# Recognizing a charged helix and its neighbouring loops on a DUF1904 protein

A surface rich in charged and amide side chains is already well served by water, so a binder must replace the hydrogen bonds it displaces and find what nonpolar surface it can. The target here, a DUF1904 family protein from Spiroplasma, poses this problem across a helix and several loops.

Target sequence: MPIFSFRGVPEEKVREYYNKVDEIGKLINANVKKIVFWFEPYKLIGDSRQENAILVKVDWIGRPLKQELLAKHIQENFSNYSDNIYVQFNEVNNFLYLNGVCVG

Starting antibody Fv: VH: QVQLQQSGPRLVRPSQTLSLTCAISGDSVTNSTRGWNWIRQSPSRGLEWLGYTFYISRWHNDYAVSVKSRITVNPDTSRNQFTLQLNSVTPEDTALYYCARMYTGSRLDYWGQGTLVTVSS VL: QSALTQPASVSGSPGQSITISCTGTSSEPEDEMDASWYQQHPDKAPKVLLYYTDIRASGVSSRFSGSKSGNTASLTISGLQAEDQADYHCSSWTRDDSLVFGGGTKLTVL

Folding the sequences together gives this model.
Amino acid sequence: MPIFSFRGVPEEKVREYYNKVDEIGKLINANVKKIVFWFEPYKLIGDSRQENAILVKVDWIGRPLKQELLAKHIQENFSNYSDNIYVQFNEVNNFLYLNGVCVG
Amino acid sequence: QVQLQQSGPRLVRPSQTLSLTCAISGDSVTNSTRGWNWIRQSPSRGLEWLGYTFYISRWHNDYAVSVKSRITVNPDTSRNQFTLQLNSVTPEDTALYYCARMYTGSRLDYWGQGTLVTVSS
Amino acid sequence: QSALTQPASVSGSPGQSITISCTGTSSEPEDEMDASWYQQHPDKAPKVLLYYTDIRASGVSSRFSGSKSGNTASLTISGLQAEDQADYHCSSWTRDDSLVFGGGTKLTVL
């Protein structure tokens, strides 16, 4: 289940990007019903040169041949809102449980 | 109403290139939520997905590992169609070839009529 | 060749329920089984029945249902009818971006 976490971008822009979820599912060959977006209203603490940075974290079982394509797709969508768009991929196992049942 | 119409030769000699064309009506080859696929079927291997093309900002392909070194799937936006080229064919490439649209959920929801291709000298 | 294993044949009587399995060759917990199911009558192209494991395609009878347990997907046909006699194929993506089909299951309605 690909889980996207968005920091440093307005919630409305995250909602707009979710309107492309069918396109994202096609790009990475993923089940759209399993694509999850979290909006994270975190504030960056650090160097002022990174003050407008966007961080998108993708937790997924991993698609090595697709990760660069997805990173570019994210970059293209948010390029008007920041010059510093980070996309980090975290590979997770398939032990996702819903109400005590493994749903993969 | 979506329809896929196949065309191409039914007999190909060993070592030559198999070329098939799939014309699309009722949809666009550039629609970003579709994939445009080639599948073949033989008694010995059953249904076998060969590969597809799709458009998201640019053209992309994925190909089955078994044919990846010999296959190309190309779109033709001006004619709203896509093609299969399979190089260096052998008699083991003899099969019924289908084109198919892949829609959301990776479902192959529209198929062409099928083309039986024989590879023989 | 095929990474998905199906029984070669199943049979049932009209009105019964039958289940067709589709098992991936990998038992690794990182692998995702998210099957689509196709029905194929003789001399016809396959027709999609289910996708995303259990979502029915447009116009498909509610007699067709899907489920998953581990790396095994299942197609269940309830209220079996003569026209259900056909070949049934599962498909799923591999981690290397290949779509694979199972070997197919011939359903005979007796």

Numbering is sequential along each chain. All structures and binding effects come from a prediction model and its assessment of the interface, not from measurement.

At the start, the heavy chain meets the target helix at Asp22, Glu23, Lys26 and Leu27. The light chain follows the target loop from Asn29 to Lys34 and also reaches Arg63, Lys66, Glu91 and Asn94. Each mutant is compared with the baseline, the best-ranked design so far.

## Light-chain D96G

In predicted binding, the D96G mutant is essentially unchanged. Light-chain Asp96, in CDR-L3, only grazes target Leu65, whereas glycine makes a backbone hydrogen bond to target Asn29. Neighbouring light-chain Asp97 loses its own bond to Asn29 and shifts its packing from target Lys66 to Leu65. Gain and loss appear to cancel, and the edit is not kept.

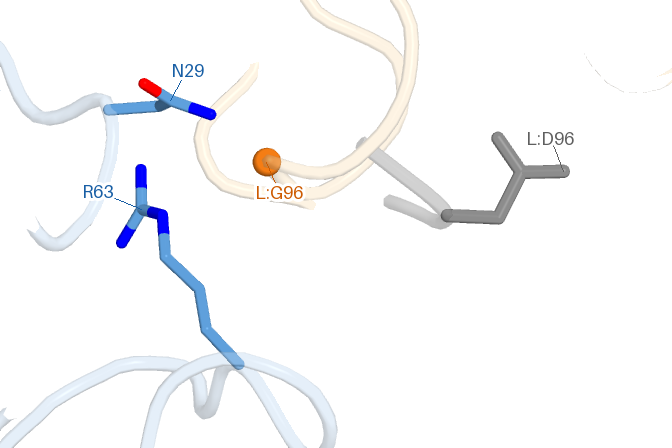
Light-chain D96G near target Asn29 and Arg63, with the old binder laid onto the new pose, the old side chain gray, the new residue orange and target residues blue. Each close-up shows one of several predicted models, with close polar atoms joined by dashes; the text goes by what most predictions agree on, which may be fewer bonds.

## Heavy-chain H60Y

Relative to the baseline, H60Y makes the predicted interaction weaker. Heavy-chain His60, in CDR-H2, lightly brushes target Leu27 and Leu69. The larger tyrosine may fit poorly beside them, but the mutant cannot be placed reliably enough to tell. Histidine stays.

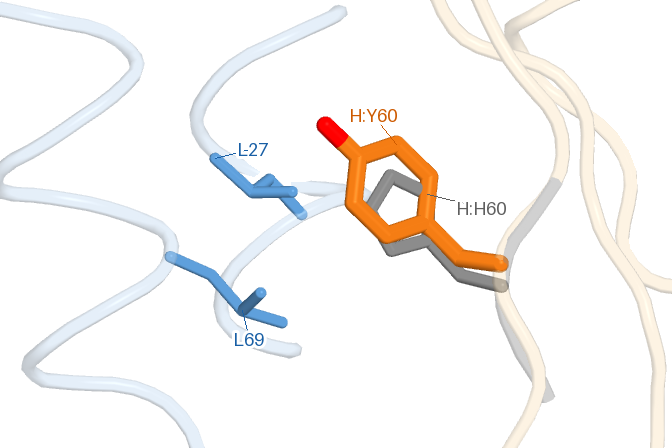
Heavy-chain H60Y beside target Leu27 and Leu69.

## Light-chain D97E

Take D97E, which is predicted to hurt binding. Light-chain Asp97, in CDR-L3, engages three target residues: Asn29 by a hydrogen bond, Arg63 by a salt bridge and Lys66 by packing. Glutamate preserves the charge but adds a methylene group, which suggests that reach matters here. The mutant's pose is uncertain, and aspartate is retained.

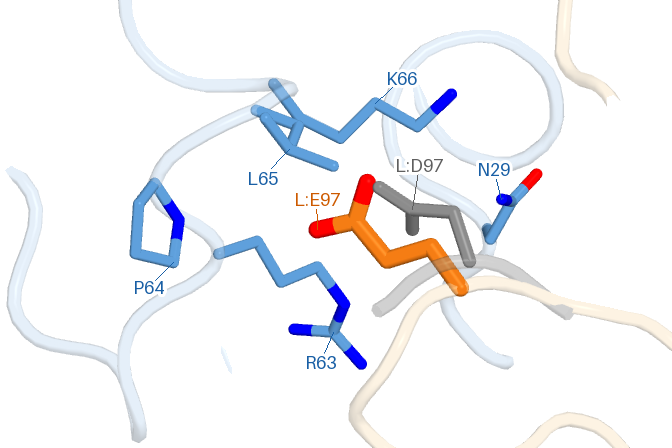
Light-chain D97E with target Asn29 and Arg63 through Lys66.

## Light-chain D97L

Consider D97L, which is expected to worsen binding greatly. Leucine branches as aspartate does, but its side chain can neither hydrogen-bond to target Asn29 nor offset the charges of target Arg63 and Lys66. No dependable pose emerges, although the two substitutions together imply a preference for a short carboxylate. The edit is rejected.

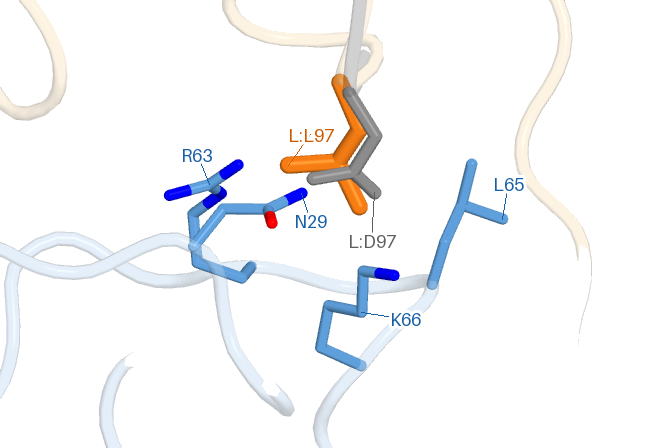
Light-chain D97L laid onto the earlier design's pose, with target Asn29, Arg63, Leu65 and Lys66.

## Heavy-chain G105S

For G105S, the model expects binding to rise sharply. Heavy-chain Gly105, in CDR-H3, has no persistent contact, while serine rests against target Asn29 and hydrogen-bonds to the backbone of target Ala30. Heavy-chain Thr104 gains a backbone hydrogen bond to target Lys26 and packing against target Val32, and heavy-chain Ser57 bonds to target Glu76.

A small hydroxyl suits an exposed peptide group, and replacing flexible glycine may also steady the loop. This mutant becomes the baseline.

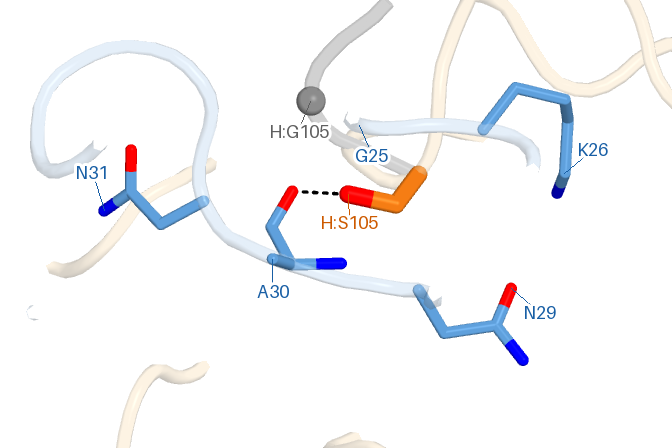
Heavy-chain G105S with target Lys26, Asn29 and Ala30, the old binder laid onto the new pose.

## Light-chain D31Y

Of the baseline and the D31Y mutant, neither is predicted to be the better binder. Light-chain Asp31, in CDR-L1, makes a backbone hydrogen bond to target Asn94, a residue that tyrosine merely skims. That bond seems to contribute little here, and the baseline stands.

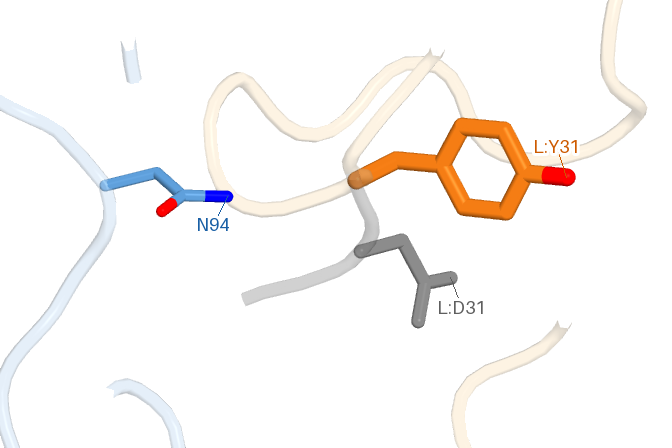
Light-chain D31Y beside target Asn94.

## Heavy-chain T104G

In modelled binding, the T104G mutant is impaired. Glycine keeps the backbone hydrogen bond from this CDR-H3 position to target Lys26 but gives up threonine's packing against target Asp22 and Val32. Light-chain Tyr52 trades its bond to the Val32 backbone for packing, and heavy-chain Asp62 gains a bond to target Asn29. Lost side-chain contact and a looser loop plausibly outweigh the gains, so threonine stays.

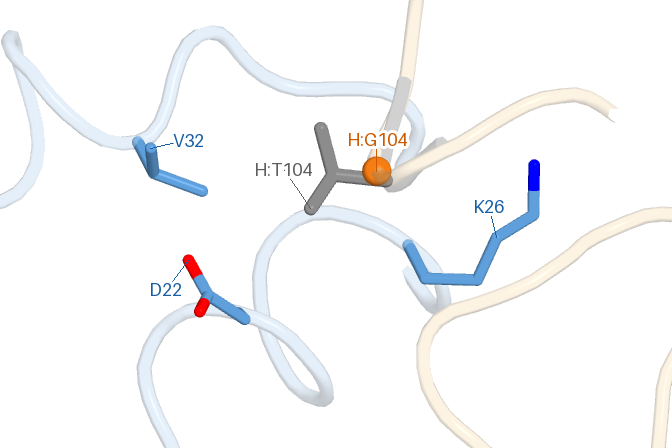
Heavy-chain T104G with target Asp22, Lys26 and Val32.

## Heavy-chain S32H

Relative to the baseline, S32H makes the computed interaction neither stronger nor weaker. Heavy-chain Ser32, in CDR-H1, lies against target Glu23 and hydrogen-bonds to it, and histidine does the same. Either donor apparently satisfies the carboxylate. The edit is not carried forward.

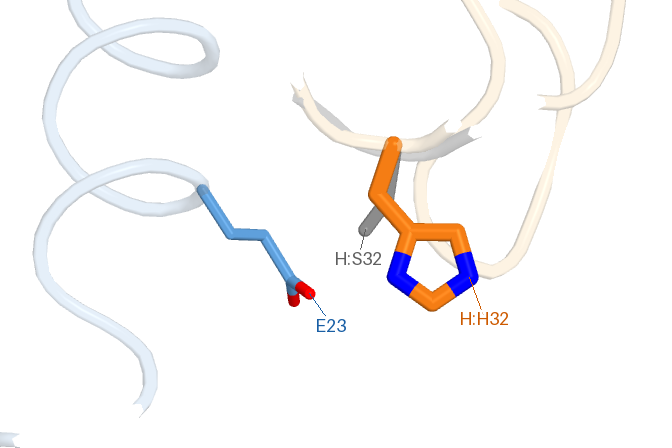
Heavy-chain S32H beside target Glu23.

## Heavy-chain M102I + light-chain D31Y

Now take M102I + D31Y. The pair is predicted to help binding, and it enters the baseline. Heavy-chain residue 102, in CDR-H3, only grazes target Lys26 before and after, while light-chain Tyr31 replaces a backbone hydrogen bond to target Asn94 with packing.

Heavy-chain Tyr103 gains a hydrogen bond to target Asp22, and heavy-chain Thr104 exchanges its backbone bond for side-chain bonds to the target backbone at Asp22 and Lys26. Target Arg63 loses its bond to light-chain Thr94 and its salt bridge with light-chain Asp97. The β-branched isoleucine may reshape CDR-H3, but although D31Y alone is neutral, M102I is not tested alone, so the gain may need both.

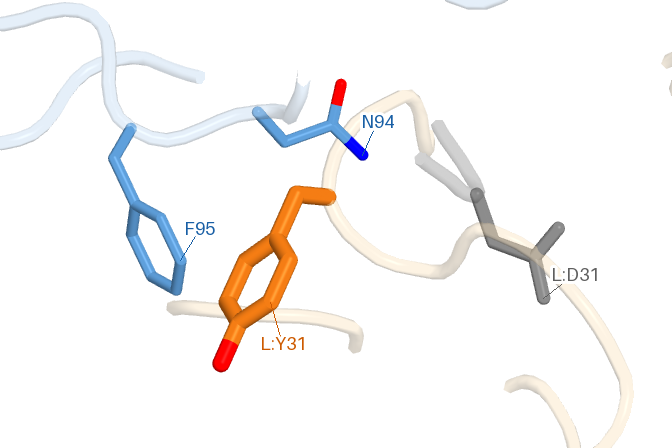
Light-chain D31Y with target Asn94 and Phe95, the old binder laid onto the new pose.

## Heavy-chain F54G + light-chain D34E

Consider F54G + D34E, which is expected to worsen binding. Heavy-chain Phe54, in CDR-H2, covers target Lys26 and Leu27, and glycine cannot. In CDR-L1, light-chain Glu34 preserves aspartate's contacts with target Asn31 and its salt bridge with target Lys34.

Heavy-chain His60 and Ile102 pick up packing on the helix, but heavy-chain Tyr103 and Thr104 lose their bonds to target Asp22, and heavy-chain Tyr52 switches its bond from target Asn29 to Lys26. Losing the ring is a plausible cause, though the edits are not separated. Neither is kept.

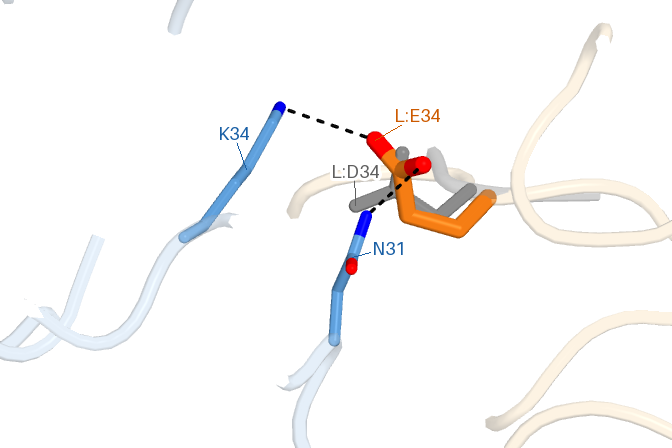
Light-chain D34E with target Asn31 and Lys34.

## Heavy-chain S57R + light-chain R95M

For S57R + R95M, the model expects binding to fall. Heavy-chain Ser57, in CDR-H2, scarcely reaches target Glu76. Arginine forms a salt bridge there but also approaches the like charge of target Lys20. In CDR-L3, light-chain Met95 retains packing against target Ile61 while losing arginine's bonds to the target backbone at Ile61 and Gly62 and its salt bridge with target Glu91.

Heavy-chain Thr104 also reverts from side-chain to backbone bonding, and light-chain Tyr52 loses packing against target Val32. The cost cannot be assigned to either edit, and both are dropped.

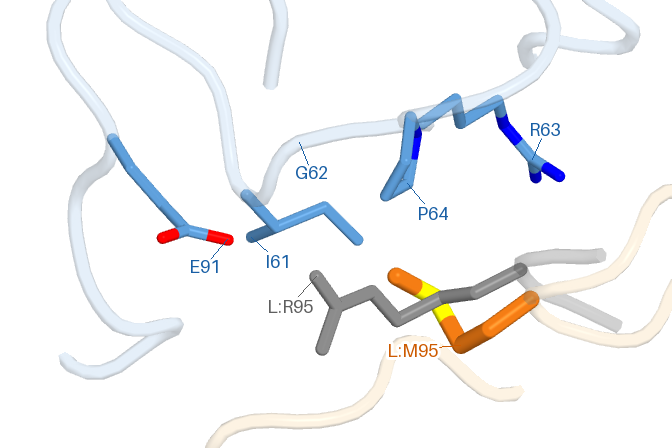
Light-chain R95M with target Ile61 through Pro64 and Glu91.

## Heavy-chain Y103Q

Of the baseline and the Y103Q mutant, the better predicted binder is the baseline. Heavy-chain Tyr103 hydrogen-bonds to target Asp22, whereas the shorter glutamine finds no lasting partner. Again heavy-chain Thr104 falls back on its backbone bond, and light-chain Tyr52 loses packing against target Val32. Tyr103 probably supplies both reach and support for CDR-H3, and it stays.

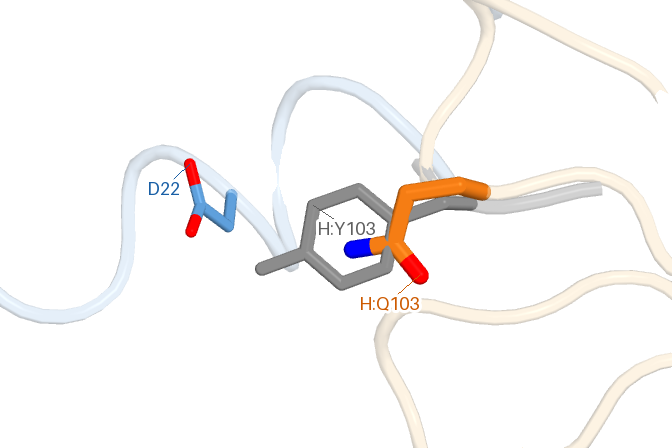
Heavy-chain Y103Q beside target Asp22.

## Heavy-chain Y52N

In predicted binding, the Y52N mutant is improved. Heavy-chain Tyr52, in CDR-H2, hydrogen-bonds to target Asn29, while asparagine only brushes target Lys26. The new contacts arise elsewhere in the heavy chain: Arg58 pairs with target Glu76, Asp62 bonds to target Asn29, and Ile102 settles against target Lys26. The smaller side chain may let its neighbours fit more closely. This mutant becomes the baseline.

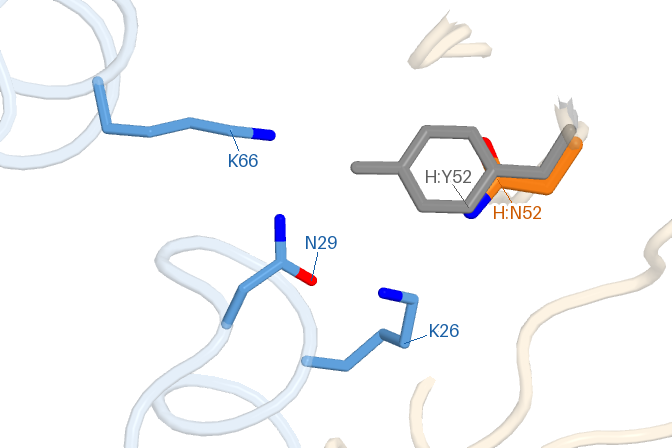
Heavy-chain Y52N with target Lys26, Asn29 and Lys66.

## Light-chain Y31G

Relative to the baseline, Y31G leaves the predicted interaction about as strong. Light-chain Tyr31 now lies against target Ile61 and makes a backbone hydrogen bond to target Asn94. Glycine loses both, and light-chain Arg95 loses its salt bridge with target Glu91. These contacts appear dispensable, but with no gain, tyrosine remains.

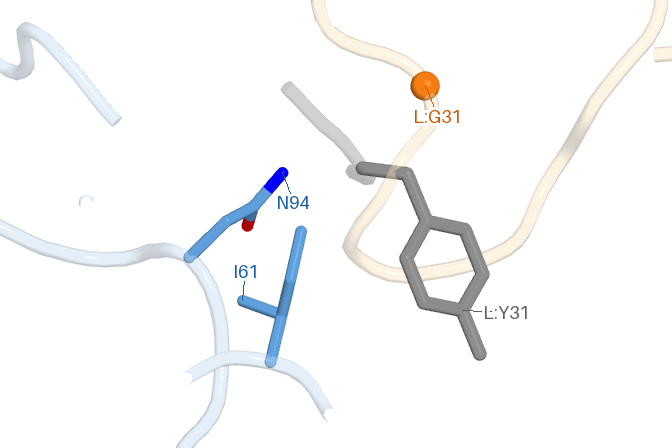
Light-chain Y31G with target Ile61 and Asn94.

## Light-chain R95I

Turning to R95I, the model predicts no real change in binding. Light-chain Arg95 bonds to the target backbone at Ile61 and Gly62 and pairs with target Glu91, while isoleucine simply rests against Ile61. Nonpolar contact may compensate for polar bonds that compete with water. The edit is not adopted.

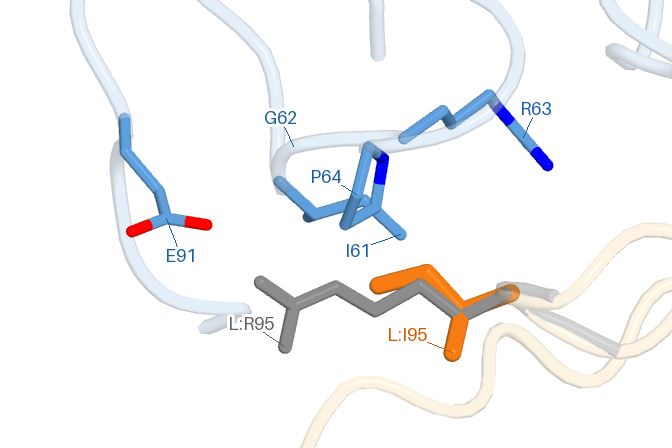
Light-chain R95I with target Ile61 through Pro64 and Glu91.

## What this target wants from a binder

The best design carries heavy-chain Y52N + M102I + G105S and light-chain D31Y, and its predicted binding is far better than that of the start.

Final sequence: VH: QVQLQQSGPRLVRPSQTLSLTCAISGDSVTNSTRGWNWIRQSPSRGLEWLGNTFYISRWHNDYAVSVKSRITVNPDTSRNQFTLQLNSVTPEDTALYYCARIYTSSRLDYWGQGTLVTVSS VL: QSALTQPASVSGSPGQSITISCTGTSSEPEYEMDASWYQQHPDKAPKVLLYYTDIRASGVSSRFSGSKSGNTASLTISGLQAEDQADYHCSSWTRDDSLVFGGGTKLTVL

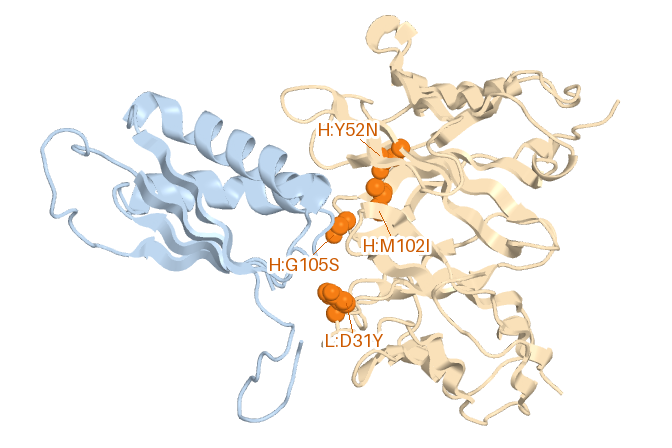
The whole final complex, with the target pale blue, the binder pale orange and side chains that differ from the start as orange spheres.

The predictions favor a CDR-H3 that hydrogen-bonds to the target helix and the loop after it. In the heavy chain, this means a long aromatic donor at 103 for target Asp22, and small hydroxyl side chains at 104 and 105 for the target backbone at Asp22, Lys26 and Ala30. They also favor asparagine over tyrosine at heavy-chain 52, the pairing of heavy-chain Ile102 with light-chain Tyr31, and probably a ring at heavy-chain 54 over target Lys26 and Leu27.

In the light chain, the clearest preference is a short carboxylate at 97, near target Asn29 and Lys66. Light-chain 31, 95 and 96 and heavy-chain 32 tolerate the single edits tried. The predictions argue against a longer or nonpolar side chain at light-chain 97, tyrosine at heavy-chain 60, and trimming heavy-chain 103 or 104.